Tuning an antibody against Staphylococcus aureus NrdI

NrdI from Staphylococcus aureus is a small flavoprotein associated with ribonucleotide reductase. The site considered here spans loops and neighboring helices, where glutamates sit among hydrophobic side chains.

The target sequence: MKIIYFSFTGNVRRFIKRTELENTLEITAENCMEPVHEPFIIVTGTIGFGEVPEPVQSFLEVNHQYIRGVAASGNRNWGLNFAKAGRTISEEYNVPLLMKFELHGKNKDVIEFKNKVGNFNENHGREKVQSY

The starting antibody Fv: VH: EVQLVESGGGLVQPGGSLRLSCAASGFIIQYYTMNWVRQAPGKGLEWVGQIRSLAEGSTTHYAESVKGRFTISRDDSKNSLYLQMNSLKTEDTAVYYCARFGLLLNKEEYWGQGTTVTVSS VL: DIVMTQTPLSLSVTPGQPASISCKSSQSLVGNSGKTFLNWVLQKPGQSPQRLIYEASNRDSGVPDRFSGSGSGTDFTLKISRVEAEDVGVYYCMQTRGLPTFGQGTKLEIK

Predicted complex (target, then binder):
Amino acid sequence: MKIIYFSFTGNVRRFIKRTELENTLEITAENCMEPVHEPFIIVTGTIGFGEVPEPVQSFLEVNHQYIRGVAASGNRNWGLNFAKAGRTISEEYNVPLLMKFELHGKNKDVIEFKNKVGNFNENHGREKVQSY
Amino acid sequence: EVQLVESGGGLVQPGGSLRLSCAASGFIIQYYTMNWVRQAPGKGLEWVGQIRSLAEGSTTHYAESVKGRFTISRDDSKNSLYLQMNSLKTEDTAVYYCARFGLLLNKEEYWGQGTTVTVSS
Amino acid sequence: DIVMTQTPLSLSVTPGQPASISCKSSQSLVGNSGKTFLNWVLQKPGQSPQRLIYEASNRDSGVPDRFSGSGSGTDFTLKISRVEAEDVGVYYCMQTRGLPTFGQGTKLEIK
């Protein structure tokens, strides 16, 4: 499963690096409008009051048919807006919100993400799951 | 609570230059595509140009009528957007608005009050 | 560039009567996601523009339900079921499928 991610401050980048997953792509200014031709899970930071980063929106406008799930980083001090970008993407594209994590995540969050990615590969091309 | 406030308008002769400013509050300007829109006296709205978010490379795009004469920039430390207008023509006489347009997932849209530019001999 | 054409350019309406504004685009405004990048913007006298409708048919917060948007692809309509005095101003259709462009505007006046 390909992991597409976007990082504002390096939090998501550090999280992804700690997973040691190899099939990963960071969204950048140069690639945010480029098609990918394979299923992916997106991992994004959150901006403002729980909003989705614009490069992530641009990427999904081109690649929405391949999204299979989402995870989001945020700050728990935002309460109901904590990692809200993940919920927004999950609802818009009808894909499972796999997890939320704070900043660059704890070691348990990295383990949880890797397990969810592994389980997700067993469910190719199928329905959406509201999980958490 | 979100505000966009334009300034720097005034009277300028044809061929002159002018720099408009747009101060943003209530949001961090570098995260969003920002636009300039103008309205000539008694006329409709005309999009002038935009600067894309920092994470999208801060690329700029312009209407053909201003390309090569106008330059959009952003100062993220001042949370401000700028429009540098050079080689001004009488056709550039307008009220200039800065705006943040809604997108697919971030739907909020904001407009400033506008600043008036008059290009006249 | 995507050209937006509005009709009529001017309306004079008796209070309480309906109004209808048409907008046509030179290209489809449907994005890859299936969403329609067509907005309706109102500029009241002496005010800055403000959006009324986004994605062709969704009312912004605070917009009365007498305003409705419809259409798809290249043909769009804004309707006001019963015009009120506060509705006077200039209505623009606007697209964001590509670099933004506006229709010419439709001036709404009360008879």

HC and LC mark the antibody's heavy and light chains, each numbered sequentially, and residues without a prefix belong to the target. All structures and outcomes are computed predictions, not laboratory measurements. Each candidate is built on and compared with the best design so far, called the reference.

What does LC K35R do in CDR-L1, where the lysine forms a salt bridge with E92? Predicted binding is about the same, so the starting design remains the reference. Arginine keeps the bridge and also rests against E92, while two packing contacts elsewhere disappear. Either positive side chain seems to serve.

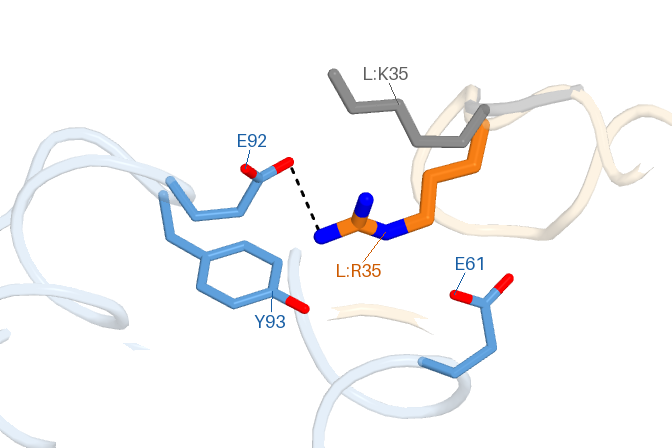
LC K35R, with the old side chain in gray, the new one in orange, and target residues E61, E92 and Y93 in blue. These views use one predicted model apiece and draw its polar contacts as dashes; the text follows the consensus of the predictions, so the two can differ.

How does HC N106V fare in CDR-H3, where asparagine lies against E51 and hydrogen bonds to the backbone of V52? The candidate is predicted to bind far more weakly and is dropped. Its placement on the target is too uncertain to read contacts from, but valine's side chain cannot hydrogen bond, which may remove an important anchor.

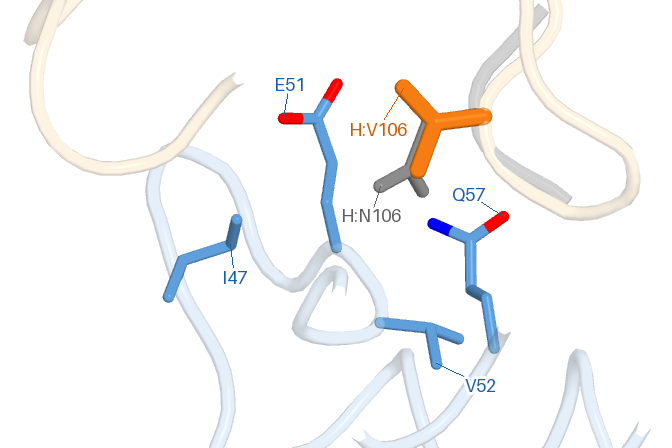
HC N106V with target residues I47, E51, V52 and Q57.

What happens with HC Y31E, which replaces a CDR-H1 tyrosine touching F8 and I47? The change is predicted to boost binding, and this candidate becomes the reference. Glutamate still meets I47 and adds a hydrogen bond to the backbone of G48. That backbone partner may explain how a negative side chain can suit such an acidic site.

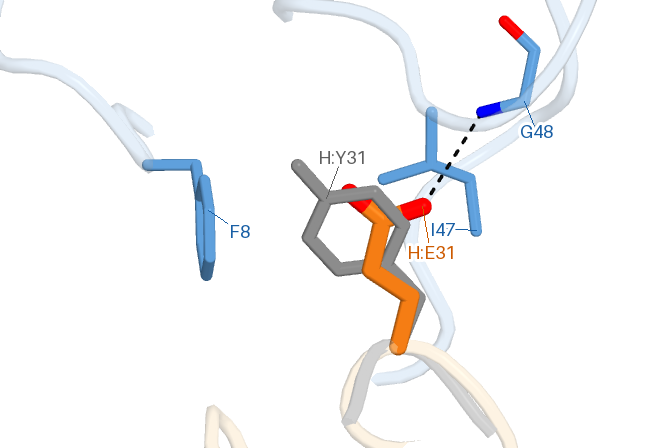
HC Y31E beside target residues F8, I47 and G48.

What about HC E56D + LC F37L? The CDR-H2 glutamate touches P55 and the like-charged E54 and hydrogen bonds to S58, while the CDR-L1 phenylalanine leans on E61. Together the changes are predicted to diminish binding sharply, and neither is kept. No reliable bound arrangement emerges. Both smaller side chains might fall short of their partners, but their effects cannot be separated.

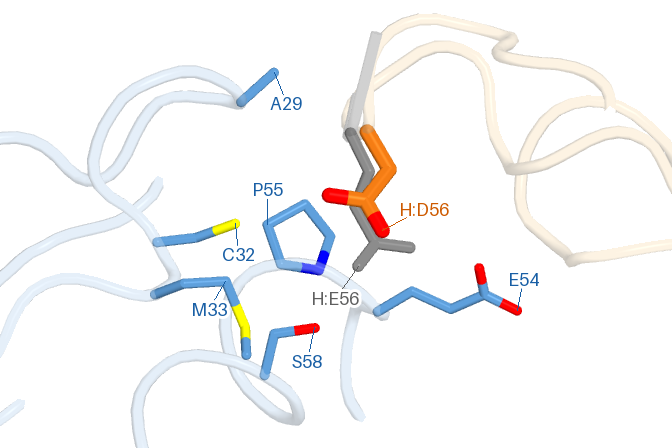
HC E56D with target residues including E54, P55 and S58.

How does HC G57L affect CDR-H2, where glycine only grazes A29? This candidate is predicted to bind more weakly, so glycine stays. Leucine makes fuller contact with A29, but neighboring HC E56 loses its hydrogen bond to S58, and HC E108 comes close to the like-charged E51. The loop may need glycine's flexibility or small size.

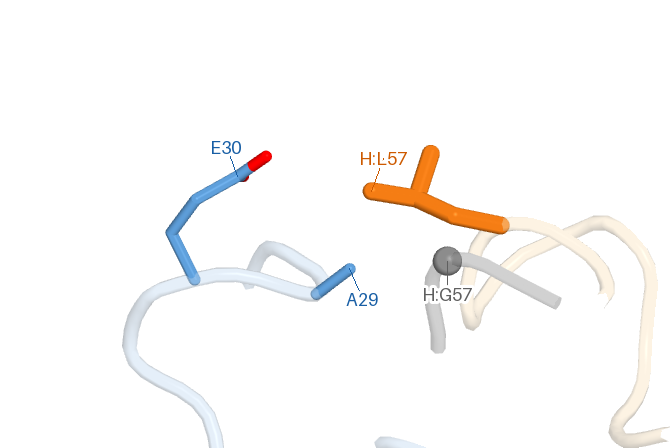
HC G57L near target residues A29 and E30.

What comes of HC A55F + HC L103Y, replacing a CDR-H2 alanine against F6 and P55 and a CDR-H3 leucine against E54 and Q57? The pair is predicted to diminish binding and is set aside. Phenylalanine keeps alanine's partners and reaches F8, whereas tyrosine only skims Q57 and S58. Other contacts shift, with HC L104 gaining Q57 and E61 and HC L105 losing Y93. Extra bulk at either position may disturb the fit.

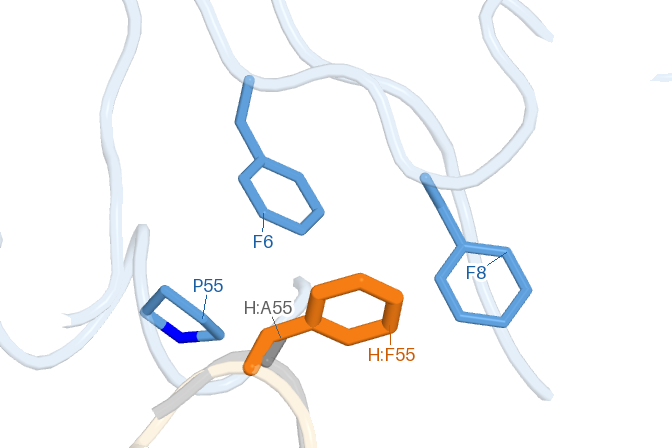
HC A55F alongside target residues F6, F8 and P55.

Does HC E108N matter, given that this CDR-H3 glutamate hardly reaches E51? The candidate is predicted to bind slightly more tightly and becomes the reference, carrying HC Y31E with it. Asparagine hydrogen bonds to E51, although HC E31 loses its bond to G48. The gain plausibly comes from trading a repelling charge for a neutral hydrogen bond donor.

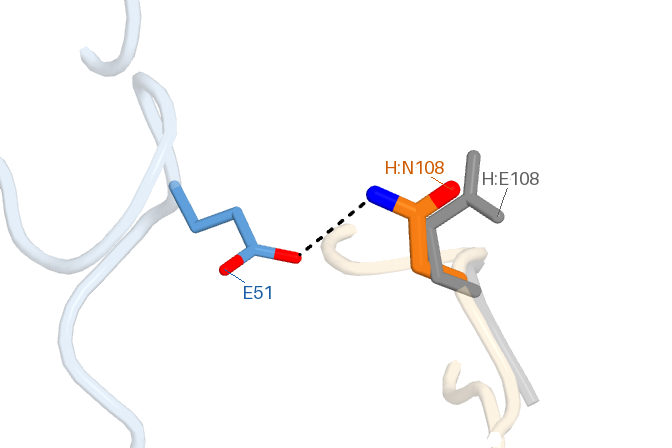
HC E108N and target residue E51.

On this new reference, what does HC G57L do to the glycine at the edge of A29? It is again predicted to diminish binding and is left out. Leucine settles against A29 as before, while HC E56 loses both its S58 bond and its packing with E54. The repeat suggests that the added contact comes at the expense of the surrounding loop.

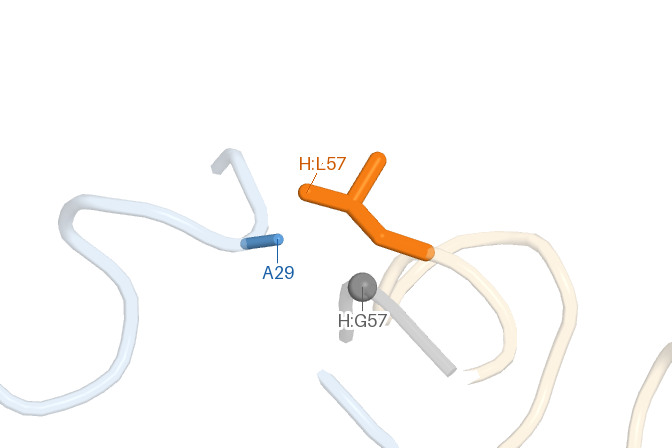
HC G57L beside target residue A29.

What is the effect of HC Y32K? This CDR-H1 tyrosine presses against I47 and E51 and hydrogen bonds to both E51 and the G48 backbone. The lysine version is predicted to bind more weakly, leaving the reference as it is. Lysine forms a salt bridge with E51 but gives up the other contacts, so charge pairing apparently cannot replace the ring and its hydroxyl.

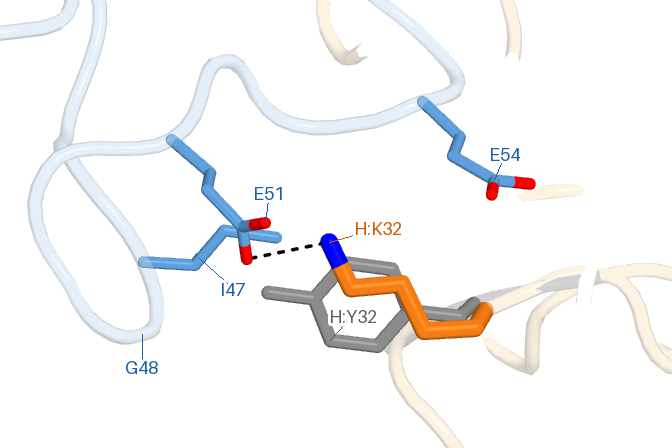
HC Y32K with target residues I47, G48, E51 and E54.

And HC Y32E, which puts an acid in place of that same tyrosine beside I47, G48 and E51? It is predicted to diminish binding greatly, and tyrosine is retained. The modelled complex is too uncertain to interpret. Like lysine, glutamate lacks the ring, and it probably also repels E51, which would explain the larger loss.

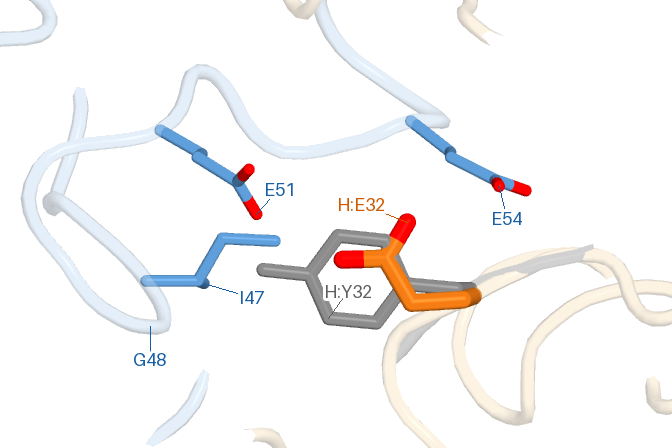
HC Y32E with target residues I47, G48, E51 and E54.

How does HC E31F + HC E56P compare, when the first glutamate touches F8 and I47 and the second engages E54, P55 and S58? This candidate is predicted to bind much more weakly and is discarded. Phenylalanine preserves the F8 and I47 contacts, but proline merely brushes A29 and E30, and HC A55 leaves F6 and P55. Proline may be reshaping CDR-H2, though neither change is tested alone.

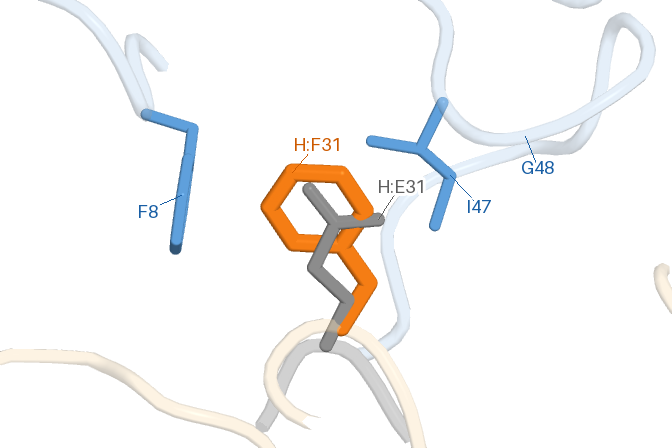
HC E31F near target residues F8, I47 and G48.

What follows from LC N32S, at a CDR-L1 asparagine that rests on E61 and uses its backbone to hydrogen bond with E61 and H64? Predicted binding is essentially unchanged, and the reference stands. Serine loses the packing but keeps both bonds, suggesting that the backbone does most of the work here.

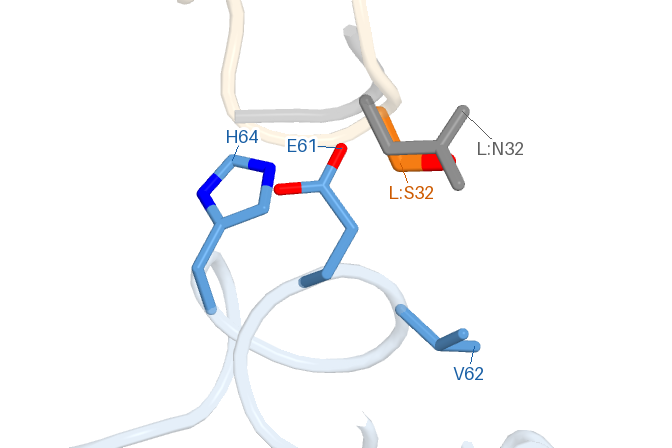
LC N32S with target residues E61, V62 and H64.

Does HC G26L make a difference in CDR-H1, where glycine has only glancing contact with F49? Predicted binding stays about level, so the change is not adopted. Leucine does lie against F49, and HC L54 picks up F8. These added contacts do not explain the flat result.

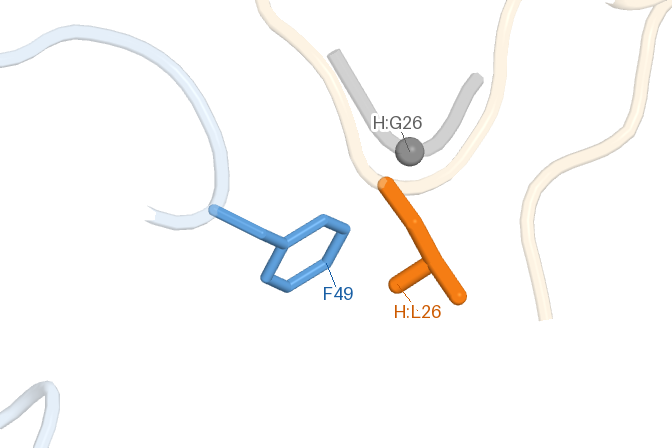
HC G26L and target residue F49.

What does HC E56M + LC K35Y bring? The glutamate touches E54 and P55 and bonds to S58, while the lysine pairs with E92. The combination is predicted to boost binding slightly and becomes the reference. Methionine nestles against C32, E54 and P55, and HC S53 gains hydrogen bonds to E54. Tyrosine only brushes E61, and both the E92 bridge and the S58 bond are gone. Removing a negative charge beside E54 may outweigh those losses, but neither change can be credited alone.

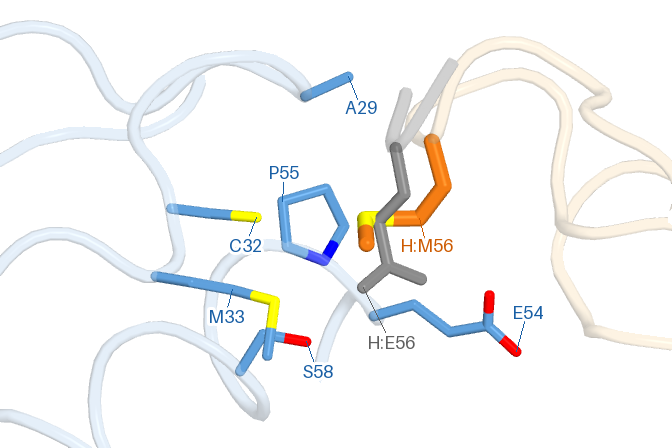
HC E56M with target residues including C32, E54, P55 and S58.

The best design overall carries HC Y31E + HC E56M + HC E108N + LC K35Y and is predicted to bind far more tightly than the start, with a confidently modelled interface.

Its sequence: VH: EVQLVESGGGLVQPGGSLRLSCAASGFIIQEYTMNWVRQAPGKGLEWVGQIRSLAMGSTTHYAESVKGRFTISRDDSKNSLYLQMNSLKTEDTAVYYCARFGLLLNKNEYWGQGTTVTVSS VL: DIVMTQTPLSLSVTPGQPASISCKSSQSLVGNSGYTFLNWVLQKPGQSPQRLIYEASNRDSGVPDRFSGSGSGTDFTLKISRVEAEDVGVYYCMQTRGLPTFGQGTKLEIK

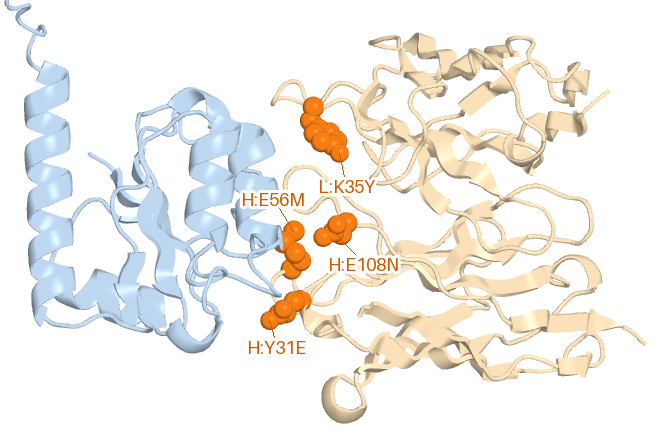
The final complex, with the target in pale blue, the binder in pale orange, and side chains that differ from the start as orange spheres.

The predictions favor a binder that gives this target's glutamates polar partners while covering the hydrophobic surface between them. Around I47 and E51, that means glutamate at HC 31, tyrosine at HC 32, and asparagines at HC 106 and HC 108, alongside the salt bridge from HC R100. Around E54 and P55, the favored arrangement has hydrogen bonds from HC T33 and HC S53, a small HC A55 and a flexible HC G57. Methionine at HC 56 fits too, though it is tested only with LC Y35. On the helices, HC L104 and HC L105 supply packing, while LC N32 and LC S33 hold E61 and H64 largely through their backbones.

The predictions argue against a charge at HC 32, especially a negative one, against valine at HC 106, and against bulk at HC 57. Paired changes also suggest caution with aspartate or proline at HC 56, a smaller side chain at LC 37, and aromatic rings at HC 55 and HC 103.